The target was a histidine kinase from Mizugakiibacter sediminis.

Target sequence: MRVGELCNREVVFVRSDETARAAAEVMREFHVGDVVVVVERNGRNMPAGVVTDRDLAIEVVAKGVDPDAITAGDMITQRVVCAELEESYADVLDRMRRAGVRRMPVVDVHGALVGILALDDVLRFVSQQLAEIAQLITVQPQREAMVRA

Starting minibinder sequence: MKKLSKEEEKKALRFFINFLKKLKGGIHSKKLSEEEFKIIKLFEKNFKDEKIRKKLSEIIEMMEEVVKIVNQ

Modelled complex:
């Protein structure tokens, strides 16, 4: 199983120079708790960090900062940790564990943003597989059911 | 050998589904039961159908990595 098969290709992002308000508005519009912050290089969006609704609460609301006076880039507190499309899921989950993160931007061979992988995506896949197994177990031969009185 | 009956397989799968619900809750909480996970591994080996055992084995491996992340 490769990262490209598990990840969400509909990744939500903002540019590093966009405001904290813009990041919050994107979270609201797309119903997500975080966004990838990107910088453009050579016509490609390169991940620079991840900003969460918790980051907004702490860095904007709690501090009483004008959300138009601070950028998404200003809120990045850690070096971004990314996954590649062709990596195994096991390697990426191990990297999540080592880095202390529960989601990672997914990049192509050029380092451009193409998706996001979170623990929720992995568990959604597991849920789908369990539902398939449940269906397989509950199917009984129709011939035997018809023969019994 | 102790392969499970069809009814035992249904009960084992329900146990597995309930554990998954707890694991999803554990992403947002502090603790998950490693004892329940050991039981799931035991059930997997005793399913009759090899195709199902293989699918469960792959899922269990994925869940194992998630548990490690949540519990650190």
């Amino acid at each position: 199983m490769r990262v490209g098969e598990l990840c969400n290709r509909e990744v939500v992002f903002v540019r590093s120079d966009e405001t904290a308000r813009a990041a919050a508005e994107v979270m609201r519009e797309f119903h997500v708790g975080d966004v990838v912050v990107v910088v453009e290089r050579n016509g490609r969006n390169m991940p620079a960090g991840v900003v969460t609704d918790r980051d907004l609460a702490i860095e904007v609301v709690a501090k009483g900062v004008d959300p138009d006076a601070i950028t998404a880039g200003d809120m990045i507190t850690q070096r971004v940790v990314c996954a590649e499309l062709e990596e195994s899921y096991a390697d990426v989950l191990d990297r999540m564990r080592r880095a202390g993160v529960r989601r990672m931007p997914v990049v192509d061979v050029h380092g451009a943003l193409v998706g996001i992988l979170a623990l929720d995506d992995v568990l959604r896949f597991v849920s789908q597989q369990l539902a398939e197994i449940a269906q397989l177990i509950t199917v009984q031969p129709q011939r035997e059911a018809m023969v019994r009185a | 050998m102790k392969k499970l009956s069809k009814e035992e397989e249904k009960k084992a799968l329900r146990f597995f589904i309930n554990f998954l619900k707890k694991l999803k809750g554990g992403i947002h909480s502090k603790k998950l039961s490693e004892e329940e996970f050991k039981i799931i591994k035991l059930f997997e080996k005793n399913f009759k159908d090899e195709k199902i055992r293989k699918k469960l084995s792959e899922i269990i491996e994925m869940m194992e990595e998630v548990v490690k992340i949540v519990n650190q």

All structures and effects described here were predicted by computation and judged at the binding interface, not measured.

## Step 1: Position 16

The first change was F to T at binder position 16, in helix 1, where the ring lay against target L130. Our model suggested that this greatly hindered recognition of the target. The variant could not be placed reliably, perhaps because a small, polar threonine could not fill the ring's space. The starting design remained the template, the best design so far.

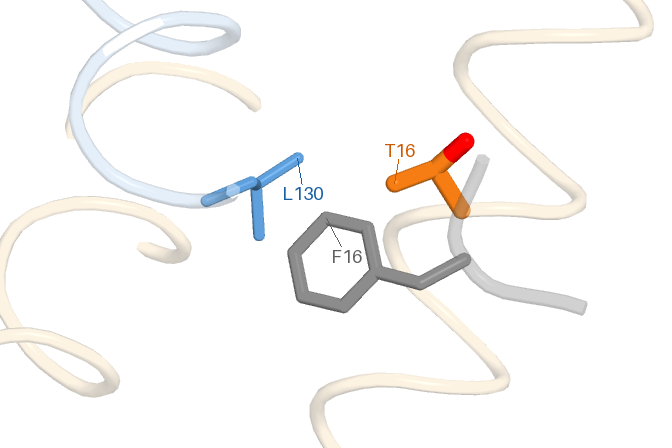
F to T at position 16 beside target L130, with the old side chain gray, the new one orange and the target blue. Each close-up shows one of several predicted models, with close polar atoms joined by dashes; the text follows the consensus of the predictions, so the two can differ.

## Step 2: Positions 24, 61 and 69

This step changed K to Q at position 24, E to D at 61 and I to V at 69. Binder K24 had touched target L123 and hydrogen-bonded to S127. In helix 3, E61 had hydrogen-bonded to target Y89, and I69 had met target L93, M96, R97 and L119.

Versus the template, the variant was predicted to be the stronger binder, and all three changes were carried forward. Q24 kept target L123, D61 only grazed Y89, and V69 kept all but M96. Binder I59 gained target L130 and E65 gained Y89, while I27 lost L123. Closer packing along helix 3 may have outweighed the lost hydrogen bonds, though no single change could be credited.

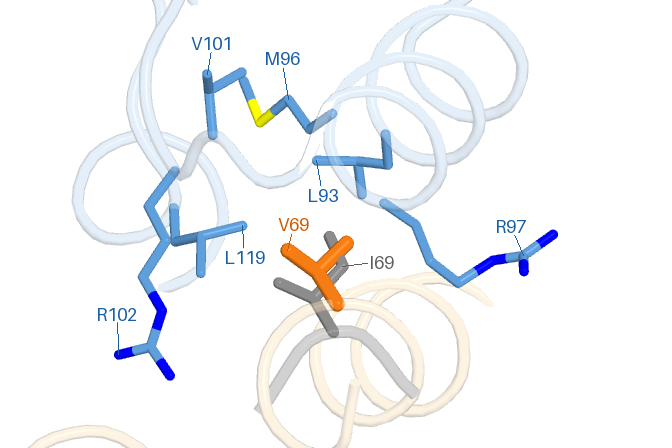
I to V at position 69, with target L93, M96, R97 and L119.

## Step 3: Position 16

Next came F to V at position 16, replacing the ring that touched target L130. The computed verdict was strongly detrimental. V16 made no lasting contact and the binder shifted: its K10 lost target I137 and its L13 lost I133 and A134. Binder E9 formed a salt bridge with target R102, and F43 and N46 reached I137. Hydrophobic character alone was apparently too little to keep helix 1 seated.

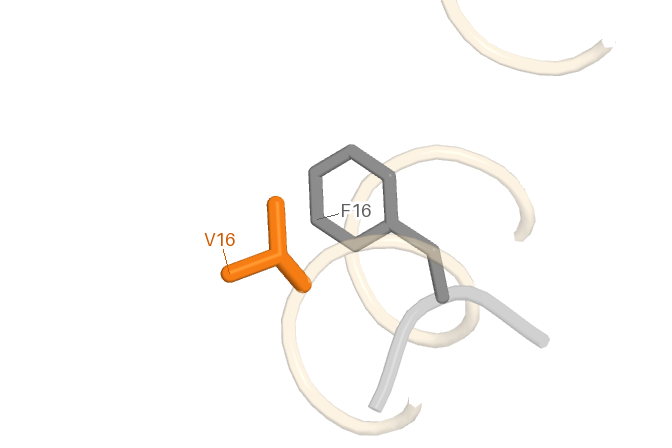
F to V at position 16, with the old binder laid onto the new pose and no target residue near enough to draw.

## Step 4: Positions 23 and 56

The changes were L to K at position 23 and L to R at 56, whose leucines had touched target L123 and I133, respectively. Our model suggested that the pair severely impaired recognition. No dependable complex emerged, probably because charged groups are costly to bury against hydrophobic side chains.

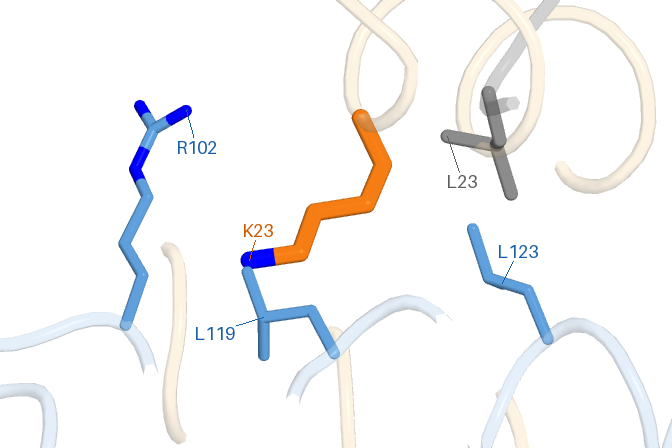
L to K at position 23, laid onto the earlier pose, with target R102, L119 and L123.

## Step 5: Positions 17, 59 and 69

This step combined I to L at position 17, I to Y at 59 and V to Y at 69. Binder I17 had brushed target L130, I59 had met V126, Q129 and L130, and V69 had met L93, R97 and L119. Against the template, the variant was expected to bind far more weakly. Its placement was uncertain, and the tyrosines may have been too large for sites that had held compact side chains.

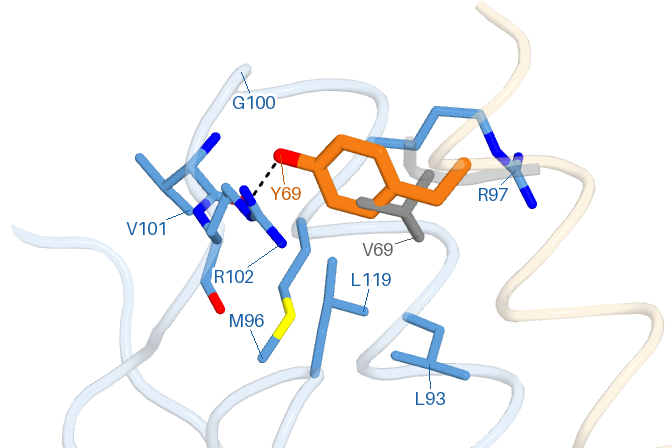
V to Y at position 69, with target L93, M96, R97 and L119.

## Step 6: Positions 62 and 65

Here the changes were M to I at position 62 and E to V at 65. Binder M62 had reached target L6, Y89, V122, F125 and V126, while E65 had rested on Y89 and L93. The predicted verdict was strongly detrimental.

I62 lost target L6 and V122, and V65 lost Y89. Binder I59 also lost target V126, and V66 exchanged V122 and L123 for L119. Methionine's flexible reach may have mattered, and both replacements branch close to the backbone, which tends to suit helices less well.

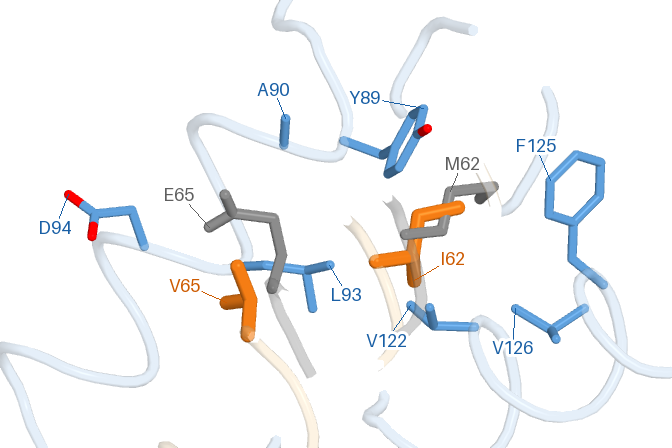
M to I at position 62 and E to V at 65, with target Y89, L93, V122, F125 and V126.

## Step 7: Positions 50, 51 and 72

The changes were E to K at position 50, K to E at 51 and Q to S at 72. Only Q72 had engaged the target steadily, lying against R97 and hydrogen-bonding to its backbone. Our model suggested that recognition was essentially unaffected, so the template stayed. K50 and E51 made no steady contact, and S72 touched target R97 without the hydrogen bond, which therefore seemed dispensable.

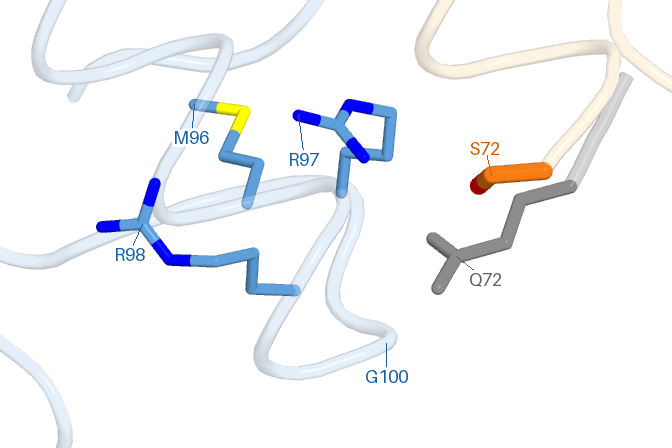
Q to S at position 72, with target M96, R97, R98 and G100.

## Step 8: Position 16

This step changed F to I at position 16, opposite target L130. Versus the template, the variant was predicted to be the weaker binder. I16 lost the contact, and the surrounding contacts rearranged as they had with valine. The penalty was milder than for valine or threonine, suggesting that hydrophobic bulk mattered here.

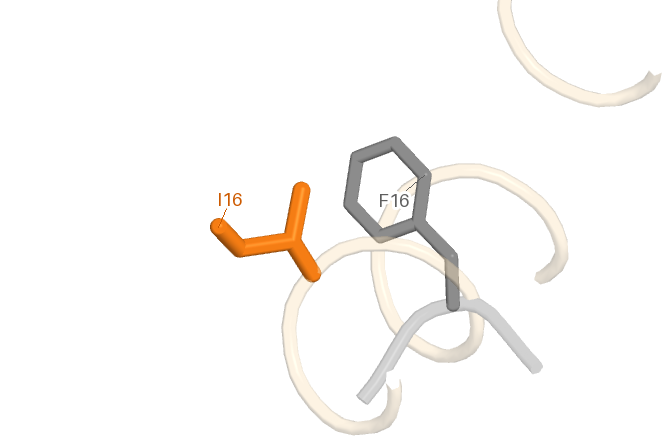
F to I at position 16, with the old binder laid onto the new pose and no target residue within drawing range.

## Step 9: Positions 13, 52 and 58

The variant carried L to W at position 13, I to V at 52 and E to D at 58. Binder L13 had nestled against target I133, A134 and I137, I52 had touched L136, and E58 had no regular partner. The computed verdict was highly detrimental. No trustworthy arrangement was found; tryptophan may have crowded the leucine's site, although its effect was not isolated.

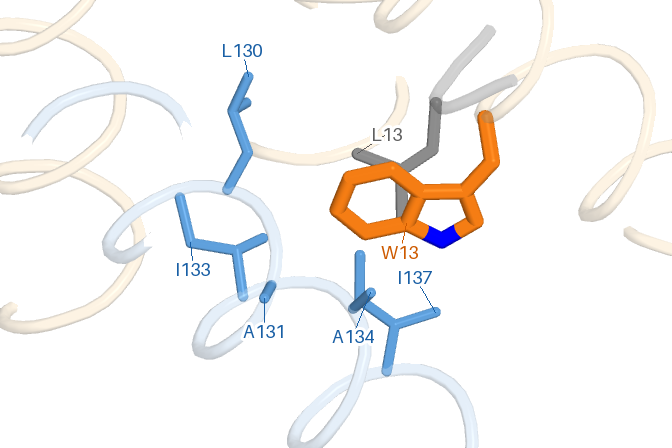
L to W at position 13, with target L130, I133, A134 and I137.

## Step 10: Positions 13, 49 and 55

Next were L to T at position 13, D to P at 49 and K to I at 55. Binder L13 had contacted target I133, A134 and I137, while the loop residue D49 had no steady partner. K55 had a hydrogen bond to target Q129, a salt bridge with E132 and contact with I133.

Our model suggested that these changes sharply reduced recognition. The binder could not be positioned with confidence. Lost hydrophobic packing, lost polar pairing and a stiffened loop were all plausible causes.

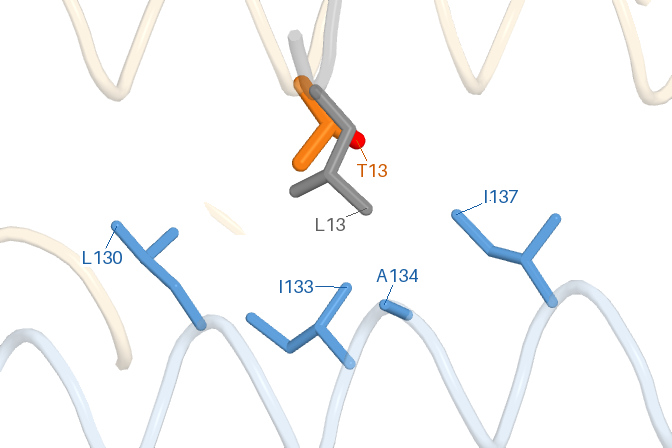
L to T at position 13, laid onto the earlier pose, with target L130, I133, A134 and I137.

## Step 11: Positions 49, 58 and 69

This step changed D to N at position 49, E to F at 58 and V to M at 69. Only V69 had steady contacts, with target L93, R97 and L119. Relative to the template, weaker binding was predicted.

N49 stayed free, and F58 reached target M1, Y89 and F125. M69 kept target R97 and gained M96 but lost L93 and L119, while binder E65 lost Y89. A poorer fit around position 69 may have outweighed the ring's added contacts.

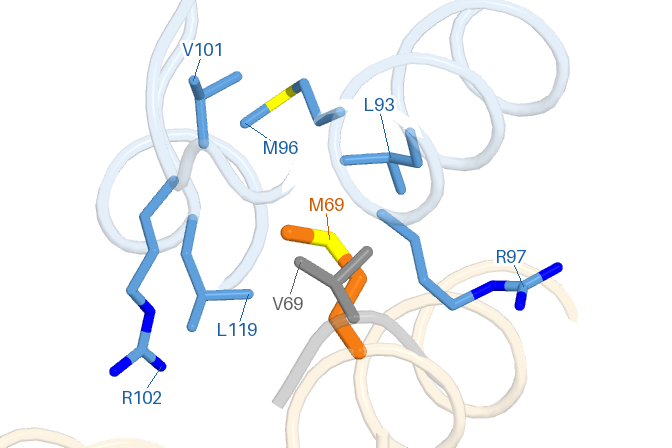
V to M at position 69, with target L93, M96, R97 and L119.

## Step 12: Positions 10, 24 and 68

The changes were K to N at position 10, Q to R at 24 and K to R at 68. Binder K10 had touched target I137, Q24 had touched L123, and K68 had skimmed R97. The modelled verdict was strongly detrimental. No reliable complex remained to explain why, though asparagine lacks the long carbon chain with which lysine can cover a hydrophobic neighbor.

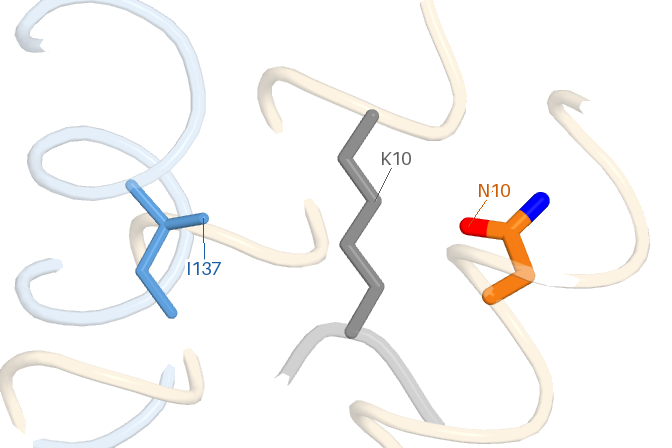
K to N at position 10, laid onto the earlier pose, with target I137.

## Step 13: Positions 17, 59 and 62

This step joined I to S at position 17, I to S at 59 and M to Y at 62. Binder I17 had grazed target L130, I59 had met V126, Q129 and L130, and M62 had spanned L6, Y89, V122, F125 and V126. Our model suggested that recognition suffered greatly. The binding geometry was unresolved; the serines probably removed hydrophobic surface, and a rigid tyrosine may have fitted poorly.

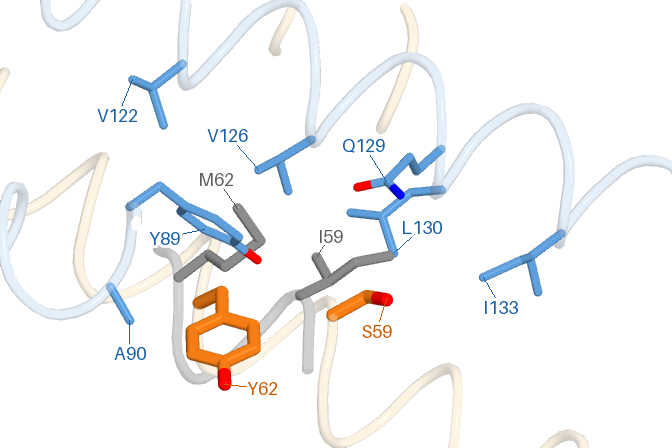
M to Y at position 62 and I to S at 59, with target Y89, V122, V126, Q129 and L130.

## Step 14: Positions 24, 49 and 69

The changes were Q to I at position 24, D to S at 49 and V to I at 69. Binder Q24 had touched target L123, D49 had no steady partner, and V69 had met L93, R97 and L119. Versus the template, the variant was predicted to be a far weaker binder.

I24 lost target L123, S49 stayed free, and I69 regained M96. Binder E65 lost target Y89, as it had with methionine at 69, hinting that extra bulk there disturbed helix 3. These modest differences did not fully explain so large a drop.

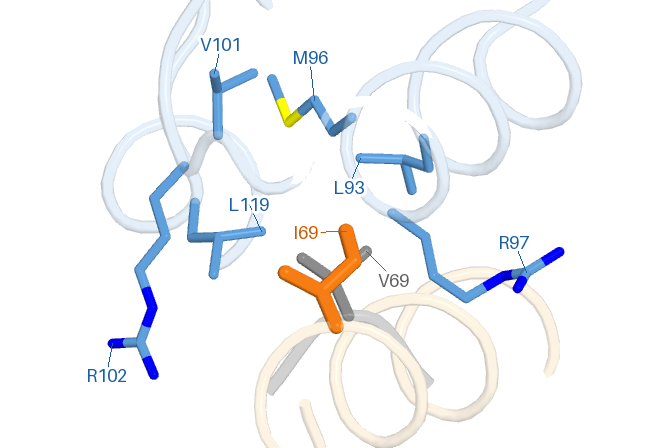
V to I at position 69, with target L93, M96, R97 and L119.

## Step 15: Position 26

The single change was G to A at position 26, in helix 1, where glycine had no steady target contact. The computed verdict was beneficial, and the variant became the template. A26 only brushed target R102, but binder I27 gained target D120 and L123, and I52 gained I137. Alanine favors helices more than glycine does, so it may have helped by steadying its neighbors.

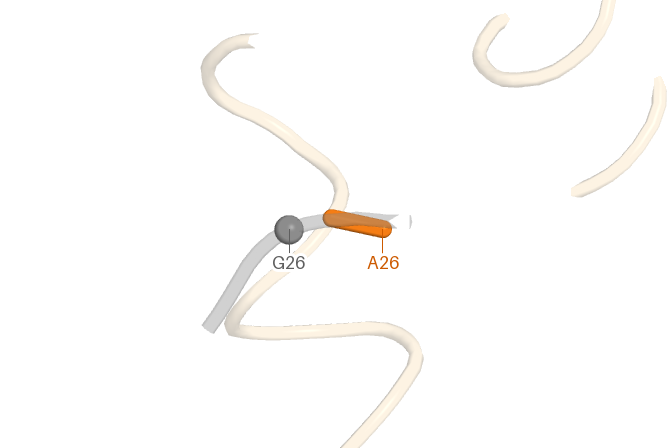
G to A at position 26, with no target residue close enough to draw.

## Step 16: Positions 58 and 72

This step paired E to L at position 58 with Q to S at 72. Binder E58 had grazed target Y89, and Q72 had touched R97 and hydrogen-bonded to its backbone. Our model suggested that the pair enhanced recognition, and both changes were kept.

L58 settled against target F125, and S72 kept R97 without the hydrogen bond. Binder I52 gained target I133 and K55 gained L136, while F16 lost L130, and F47 and I52 lost I137. Leucine against an aromatic ring was a plausible source of the gain, but neither change was tested alone.

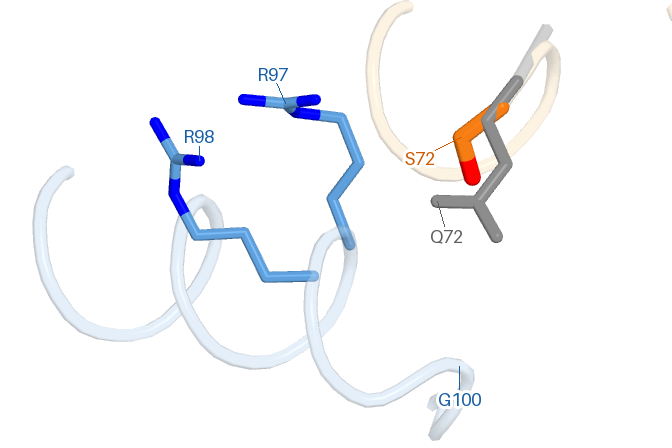
Q to S at position 72, with target R97, R98 and G100.

## The resulting design

The best design came from step 16 and was predicted to be far better than the start. It carried Q24, A26, L58, D61, V69 and S72.

Final sequence: MKKLSKEEEKKALRFFINFLKKLQGAIHSKKLSEEEFKIIKLFEKNFKDEKIRKKLSLIIDMMEEVVKVVNS

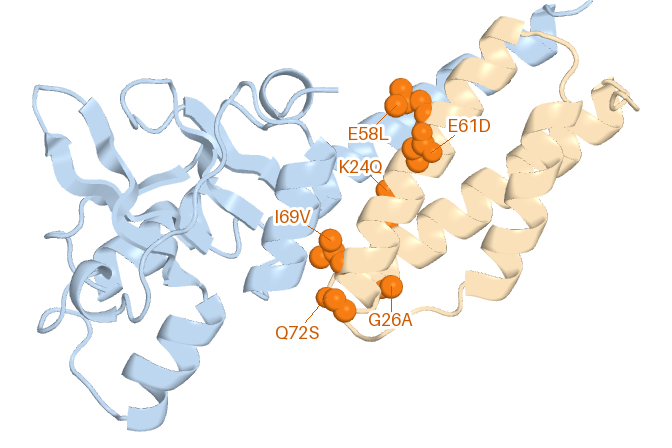
The whole final complex, with the target pale blue, the binder pale orange and side chains that differ from the start as orange spheres.

The predictions favored a binder whose helices 1 and 3 covered the target's hydrophobic stretch from L119 to I137, along with Y89 and L93. Binder L13, L20, L23, I27, I52, L56, I59, M62, M63 and V66 supplied aliphatic or flexible nonpolar side chains, while K55 paired with target Q129 and E132. Phenylalanine was preferred to every smaller residue tried at binder position 16, although it ended without a steady target contact, suggesting a role in supporting the binder's own shape. Alanine was favored at 26 and, within combined changes, so were glutamine at 24, leucine at 58 and a compact valine at 69.

The predictions disfavored shrinking binder F16. They also went against combinations that put charges at 23 and 56, large rings or small polar groups at 13 or 59, isoleucine or tyrosine at 62, or larger residues at 69. Overall, they favored snug hydrophobic packing over added bulk or the preservation of every peripheral hydrogen bond.